Scientist: A phenylalanine sits in a loop of this target, surrounded by acidic side chains. The protein is a DUF4259 domain-containing protein from Bacteroidota, and the binder is a 73-residue minibinder.

The target sequence is: MGAWGNRNFENDGAIDWLNDFLAKPSENRLKEVFHFIVDQEEFIDSDESFEALAAAEIVAAQKGAKSEDFPKEIADNKFSKVIDWELLTQLAIKVVDKILHFPGHSELRELWLESDEYEQWVSVQQDLIERLRGKGD

The starting binder is: QRLTREERRFAKAPVYAAKYREAAEYLRRNGTPEEQRRAEMIYRHYRRRLREFGLSEGEIDALAALVIRLMRQ

Predicted starting complex, target first:
Amino acid sequence: MGAWGNRNFENDGAIDWLNDFLAKPSENRLKEVFHFIVDQEEFIDSDESFEALAAAEIVAAQKGAKSEDFPKEIADNKFSKVIDWELLTQLAIKVVDKILHFPGHSELRELWLESDEYEQWVSVQQDLIERLRGKGD
Amino acid sequence: QRLTREERRFAKAPVYAAKYREAAEYLRRNGTPEEQRRAEMIYRHYRRRLREFGLSEGEIDALAALVIRLMRQ
Repeated sequence: MGAWGNRNFENDGAIDWLNDFLAKPSENRLKEVFHFIVDQEEFIDSDESFEALAAAEIVAAQKGAKSEDFPKEIADNKFSKVIDWELLTQLAIKVVDKILHFPGHSELRELWLESDEYEQWVSVQQDLIERLRGKGD
Repeated sequence: QRLTREERRFAKAPVYAAKYREAAEYLRRNGTPEEQRRAEMIYRHYRRRLREFGLSEGEIDALAALVIRLMRQ
């Protein structure tokens, strides 16, 4: 699995994708990982889920709502102002919800269901959705 | 852009081969209809990913066996 915790940067897939993203940040690279999730109709693999959840955390951080485990080296990074962060926010919310609730097969959800940390993992993703939606309830 | 992502995904071929093999083993078992559908979806997905890399059936099997052995250590 390559994960050492249930938070969205505590796995190899997220870290690898993040390093590639930071080498050449762009709106299209964020949209790419979100669309790989949105466009799936029967099966969402865990590698694509790890990448998409990391990207969603970047979107939340750009809105001023970074996670506790958000990488310190990019905590103050400001990405391009021409990026459509509103669009990305809506895509990110849809993506996180789908990874949690997809009626088909969500491989990452199934992996956590097999562990005794499923509810903790769900709480991480629910917190992410709340942060993406903004500060109010 | 597509090319770079495909190169990164190719590095994951051994893990995909192990998932493919595990799904194939589940398909040989008499599980519930839902368990069979799940195993079929996983099998089709990772077989497709591996074939997109140009891997032969023998190469897939070799990668799966290697990863499973390493995971036991």

How do the two meet?

Colleague: The binder's first helix lies against target acids such as Asp20, Asp47 and Glu51. Its second covers that phenylalanine, Phe43, along with Glu42, Asp45 and His105. All structures and binding effects here are computed estimates, untested by experiment. Each replacement is made in the binder and compared with the baseline, the best design so far.

Scientist: The binder's His45, in the second helix, rests against the target's Phe43 and hydrogen-bonds to Asp45. Would it bind better or worse after H45F?

Colleague: Neither, predicted binding is similar, and the baseline stays. The variant's placement is uncertain, though. Phenylalanine cannot make the hydrogen bond, but its flat ring may preserve some packing.

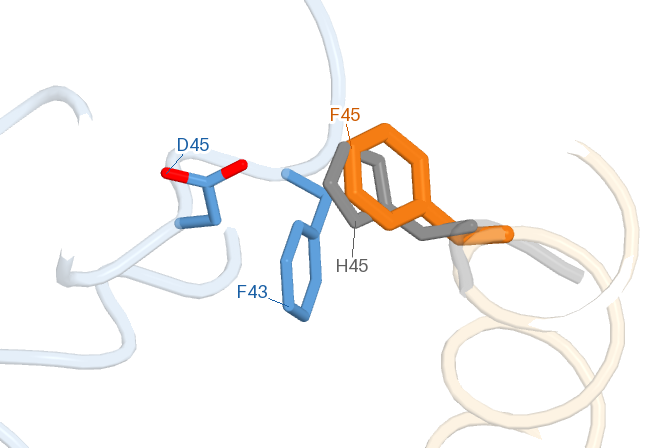
H45F laid onto the earlier pose, with the old side chain gray, the new one orange and the target's Phe43 and Asp45 blue. These views use one predicted model apiece and draw its polar contacts as dashes; the text goes by what most predictions agree on, which may be fewer bonds.

Scientist: Arg8, in the first helix, forms a salt bridge with the target's Asp20 but lies near its Arg29. What's the verdict on R8Q?

Colleague: Favorable: stronger predicted binding, so this becomes the baseline. Gln8 hydrogen-bonds to the backbone of the target's Asp16 and lies against Asp16 and Asp20. A neutral amide probably suits a spot of mixed charge, keeping a polar contact without repelling Arg29.

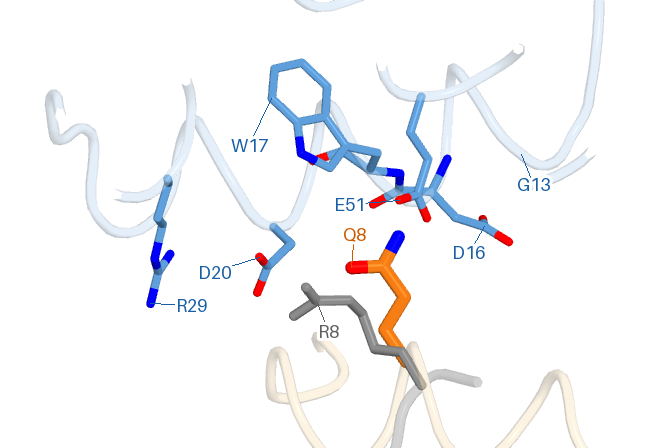
R8Q with the target's Asp16, Asp20 and Arg29.

Scientist: Does H45L, replacing that histidine on the target's Phe43 and Asp45, raise, lower or preserve binding?

Colleague: It lowers predicted binding sharply, and no reliable arrangement emerges. Phenylalanine also lacks the hydrogen bond yet scarcely changed the outcome, so leucine's branched shape may be a poor substitute for a ring.

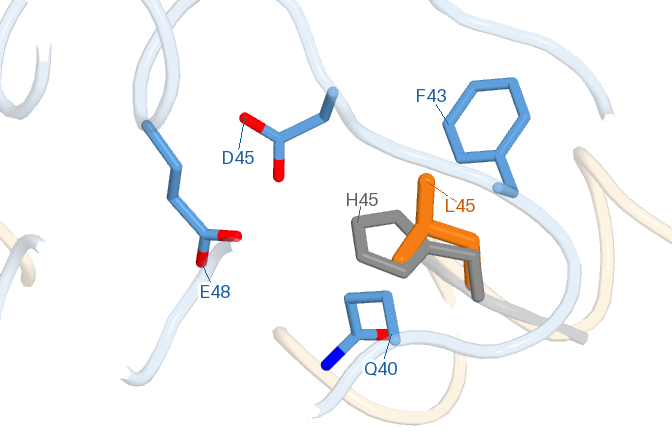
H45L laid onto the earlier pose, near the target's Phe43 and Asp45.

Scientist: Arg38, in the second helix, leans on and hydrogen-bonds to the target's His105, and pairs with Glu110. Better or worse after R38H?

Colleague: Worse, the prediction suggests, with the binder's position unresolved. Histidine is shorter and mostly neutral, so it probably cannot both cover His105 and pair with Glu110.

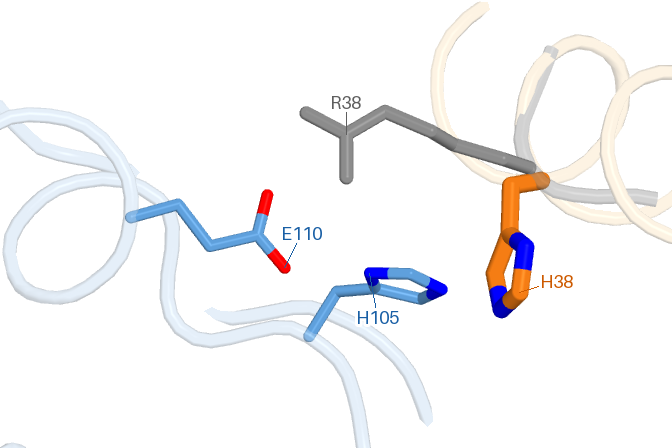
R38H laid onto the earlier pose, near the target's His105 and Glu110.

Scientist: In the same helix, Arg44 makes a salt bridge with the target's Glu42. What's the verdict on R44M?

Colleague: Unfavorable: weaker predicted binding. Met44 finds no lasting partner. The binder's Met41 gains contact with Phe43 and its Arg49 with Asp45, but its Arg38 stops packing against His105 and its Arg48 loses a hydrogen bond to Gln40. Methionine has length without charge, and the lost salt bridge may have steadied this helix on the target.

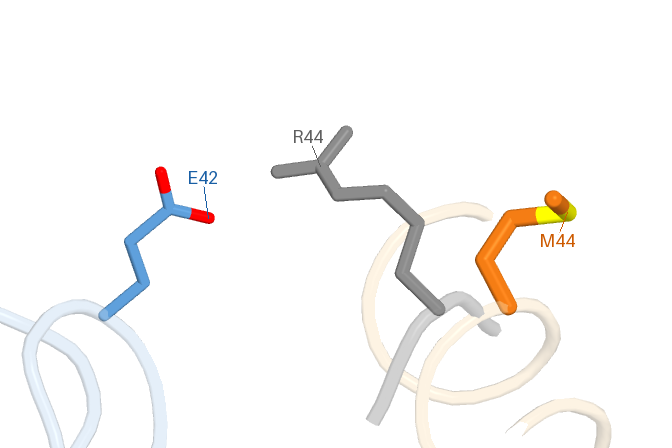
R44M beside the target's Glu42.

Scientist: In the first helix, Tyr16 touches the target's Asp47 and Lys19 pairs with its Glu107. What does Y16E+K19E do to binding?

Colleague: It lowers it greatly in the prediction, leaving no dependable model of the complex. Adding negative charges opposite an acidic surface probably causes repulsion, though the separate effects are unknown.

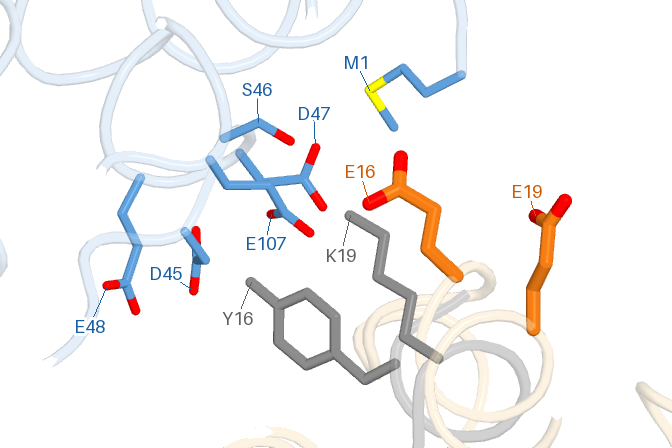
Y16E+K19E laid onto the earlier pose, near the target's Asp47 and Glu107.

Scientist: Would the binder do better or worse with K19H alone, replacing the lysine paired with the target's Glu107?

Colleague: Worse, by the prediction, and its placement is doubtful. Histidine offers neither lysine's reach nor its dependable positive charge, so the salt bridge is probably lost.

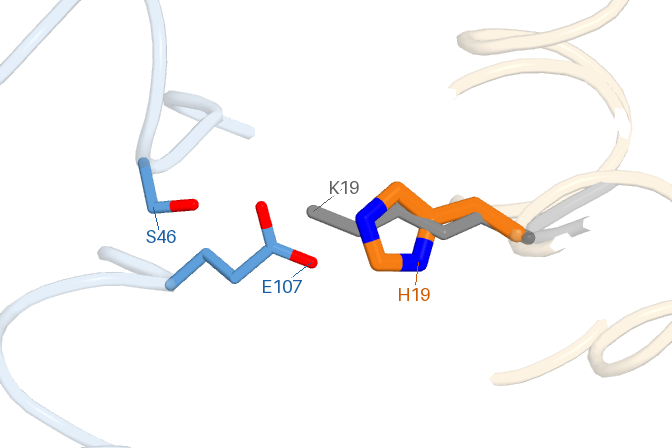
K19H laid onto the earlier pose, near the target's Ser46 and Glu107.

Scientist: Arg5, in the first helix, touches the target's Asp20 and pairs with Glu32 and Glu51. Met41, in the second, rests on the target's Glu42 and His105. What's the verdict on R5H+M41G?

Colleague: Favorable: much stronger predicted binding, and a new baseline. His5 hydrogen-bonds to the target's Asp20 and Glu32 and lies against Arg29, while Gly41 only grazes the target's loop. The binder's Ile42 now reaches His105. Its His45 trades a hydrogen bond with Asp45 for one with Gln40, and its Tyr46 switches from Glu107 to Asp45. Removing methionine's bulk may let the helix settle differently, but this design cannot divide the credit.

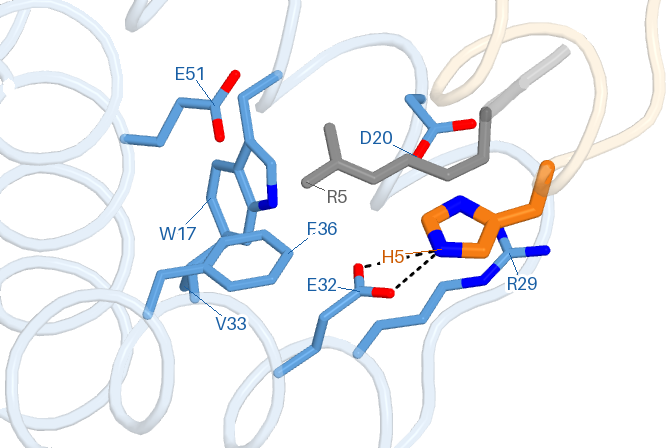
R5H with the target's Trp17, Asp20, Arg29, Glu32 and Glu51.

Scientist: Does H5R, giving up histidine's contacts with the target's Asp20, Glu32 and Arg29 while keeping Gly41, raise, lower or preserve binding?

Colleague: It lowers predicted binding steeply. Arg5 pairs with Glu32 but loses the other contacts. So histidine matters, at least alongside Gly41. A compact, largely neutral ring probably fits among acids and an arginine better than a long cation does.

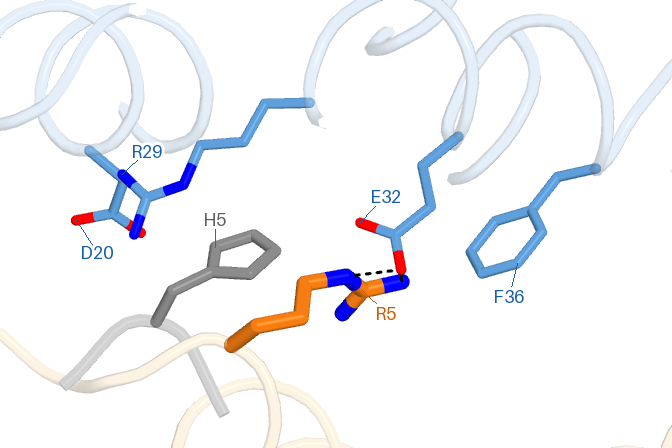
H5R with the target's Asp20, Arg29 and Glu32.

Scientist: The binder's Arg44 still pairs with the target's Glu42. Better or worse after R44H?

Colleague: Far worse, according to the prediction, with no trustworthy placement. Methionine and histidine differ in shape and polarity, but both give up a firm positive charge, which is probably what Glu42 needs.

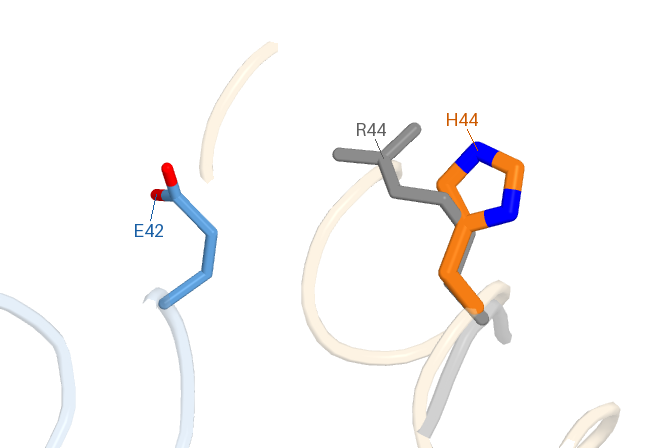
R44H beside the target's Glu42.

Scientist: Tyr46, in the second helix, lies against the target's Phe43 and Asp45, hydrogen-bonding to the latter. What's the verdict on Y46L?

Colleague: Unfavorable: much weaker predicted binding, and an uncertain complex. Tyrosine offers a ring to the aromatic neighbor and a hydroxyl to the acid. Leucine removes both, and either loss could be responsible.

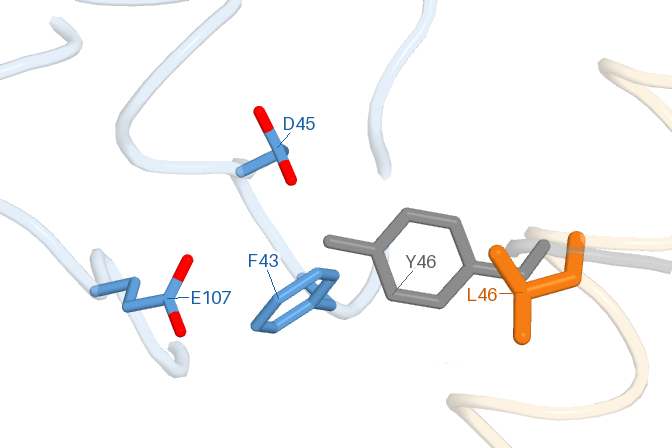
Y46L laid onto the earlier pose, near the target's Phe43 and Asp45.

Scientist: In this baseline, the binder's Tyr16 hydrogen-bonds to the target's Glu48, and Lys19 pairs with its Asp45. How does Y16W+K19E affect binding?

Colleague: It lowers it heavily in the prediction, and the binder finds no clear position. Tryptophan adds bulk and lacks the hydroxyl, while glutamate sets acid against acid. Charge reversal is a plausible culprit, since K19H also hurt, but tryptophan's share is unknown.

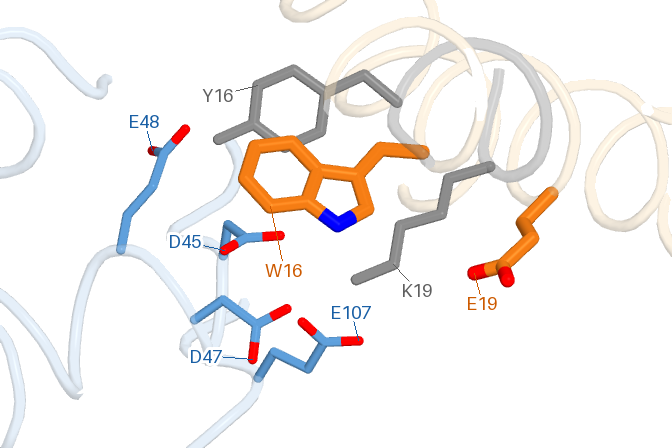
Y16W+K19E laid onto the earlier pose, near the target's Asp45 and Glu48.

Scientist: Glu6, in the first helix, has no consistent contact with the target. Better or worse after E6R?

Colleague: Better, the prediction says, and this is now the baseline. Arg6 has no regular partner either, and the neighboring His5 loses its hydrogen bond to the target's Glu32, so contacts don't explain the gain. A more positive binder may simply be drawn to this acidic target from a distance.

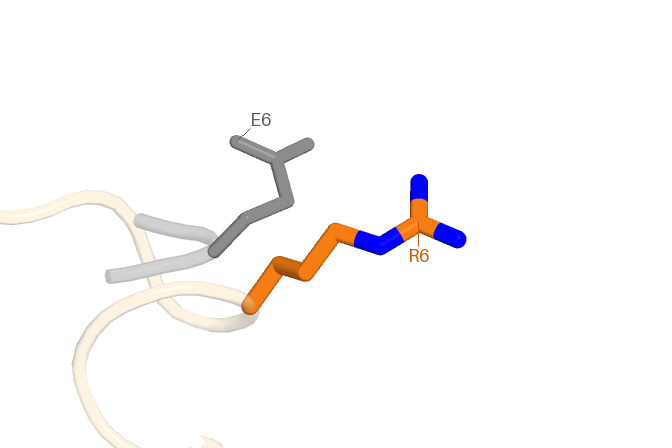
E6R, with the old binder laid onto the new pose and no target residue close enough to draw.

Scientist: Arg2, in the binder's opening loop, touches the target's Asn19, while Arg38 rests on His105 and pairs with Glu110. What's the verdict on R2K+R38E?

Colleague: Unfavorable: far weaker predicted binding. Lys2 only brushes the target's Asn19 and Ala23, and Glu38 hardly reaches His105. The binder's His5 also shifts from Trp17 and Glu51 toward Glu32. Reversing the charge opposite Glu110 seems the likelier cause, in keeping with R38H, though R2K may contribute.

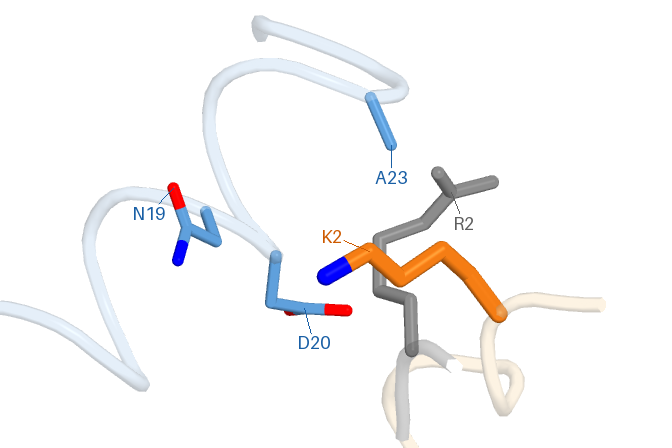
R2K with the target's Asn19, Asp20 and Ala23.

Scientist: With Arg6 in place, the binder's Tyr46 still touches the target's Phe43 and hydrogen-bonds to Asp45. Does Y46L raise, lower or preserve binding here?

Colleague: It again lowers predicted binding drastically, with no credible placement. The extra positive charge apparently cannot make up for tyrosine's local fit.

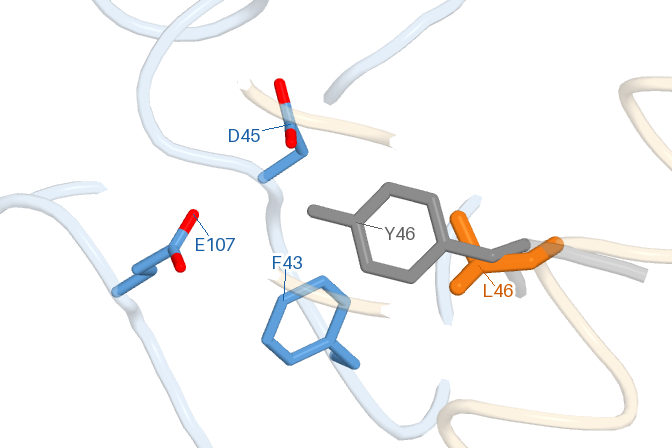
Y46L laid onto the earlier pose, near the target's Phe43, Asp45 and Glu107.

Scientist: The binder's Gln8 hydrogen-bonds to the backbone of the target's Asp16, while Tyr26, farther along the first helix, has no lasting target contact. Better or worse after Q8R+Y26F?

Colleague: Much worse, as predicted by the model. Arg8 regains the salt bridge with Asp20 but gives up the backbone bond, and Phe26 stays out of the interface. The binder's His5 moves from Trp17 and Glu51 toward Arg29 and Glu32. The earlier gain from R8Q points to Arg8 as the cause, although Y26F is not tested alone.

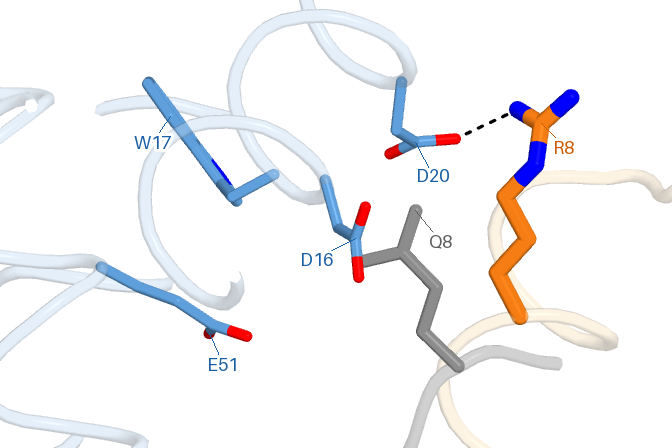
Q8R with the target's Asp16, Trp17, Asp20 and Glu51.

Scientist: Arg49, in the second helix, forms a salt bridge with the target's Glu48. What's the verdict on R49N?

Colleague: Unfavorable: a large predicted loss of binding, with the arrangement in doubt. Asparagine is polar but short and uncharged, so it probably cannot hold Glu48 as arginine does.

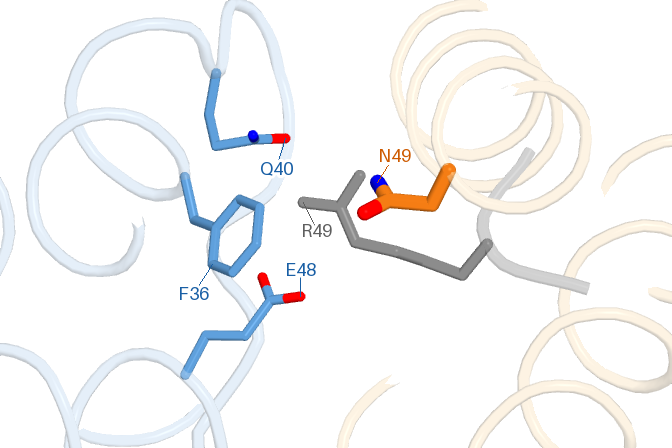
R49N with the target's Phe36, Gln40 and Glu48.

Scientist: The binder's His5 now lies against the target's Trp17 and hydrogen-bonds to Glu51, with a backbone-mediated bond to Asp20. Nearby Arg9 rests on the target's Phe36 and pairs with Glu48. What does H5F+R9L do to binding?

Colleague: It lowers predicted binding severely, and no convincing complex forms. Nonpolar side chains might seem to suit Trp17 and Phe36, but they probably leave Glu51 and Glu48 short of partners. Neither replacement can be blamed individually.

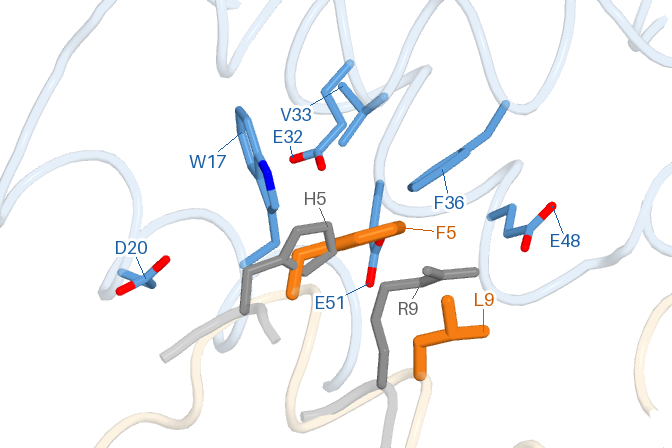
H5F+R9L laid onto the earlier pose, near the target's Trp17, Phe36, Glu48 and Glu51.

Scientist: Which design comes out best overall?

Colleague: The one carrying R5H+E6R+R8Q+M41G. Its predicted binding is far stronger than the starting design's, and its interface is modeled with confidence.

Its sequence is: QRLTHREQRFAKAPVYAAKYREAAEYLRRNGTPEEQRRAEGIYRHYRRRLREFGLSEGEIDALAALVIRLMRQ

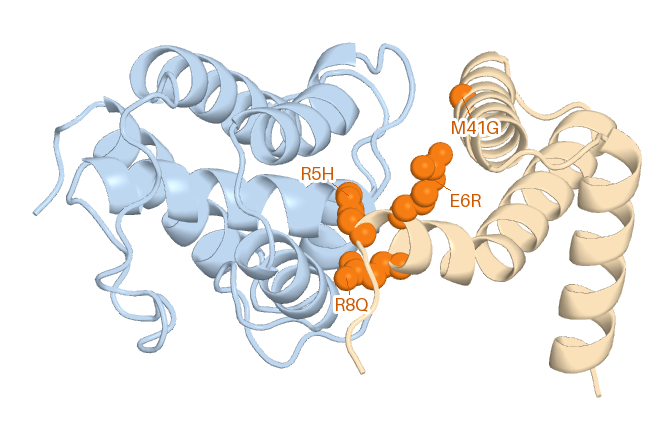
The final complex, with the target pale blue, the binder pale orange and the side chains that differ from the start as orange spheres.

Scientist: So what does this target want from a binder?

Colleague: The predictions favor long, positive side chains facing its acids: the binder's Lys19 at Glu107, Arg38 at Glu110, Arg44 at Glu42 and Arg49 at Glu48. Arg9 and Lys12 make similar pairs, though neither is tested alone, and Arg6 helps without a steady contact.

Near the target's Asp20 and Arg29, they favor smaller polar residues over arginine, with histidine at binder position 5 and glutamine at 8. Over the target's Phe43, they favor rings at binder positions 45 and 46, with tyrosine at 46 also bonding to Asp45. Glycine at 41 belongs to the best design, but its own contribution is unknown.

The things to avoid are acids facing the target's acids, neutral substitutes for the salt bridges at binder positions 19, 38, 44 and 49, and leucine in place of the rings over Phe43.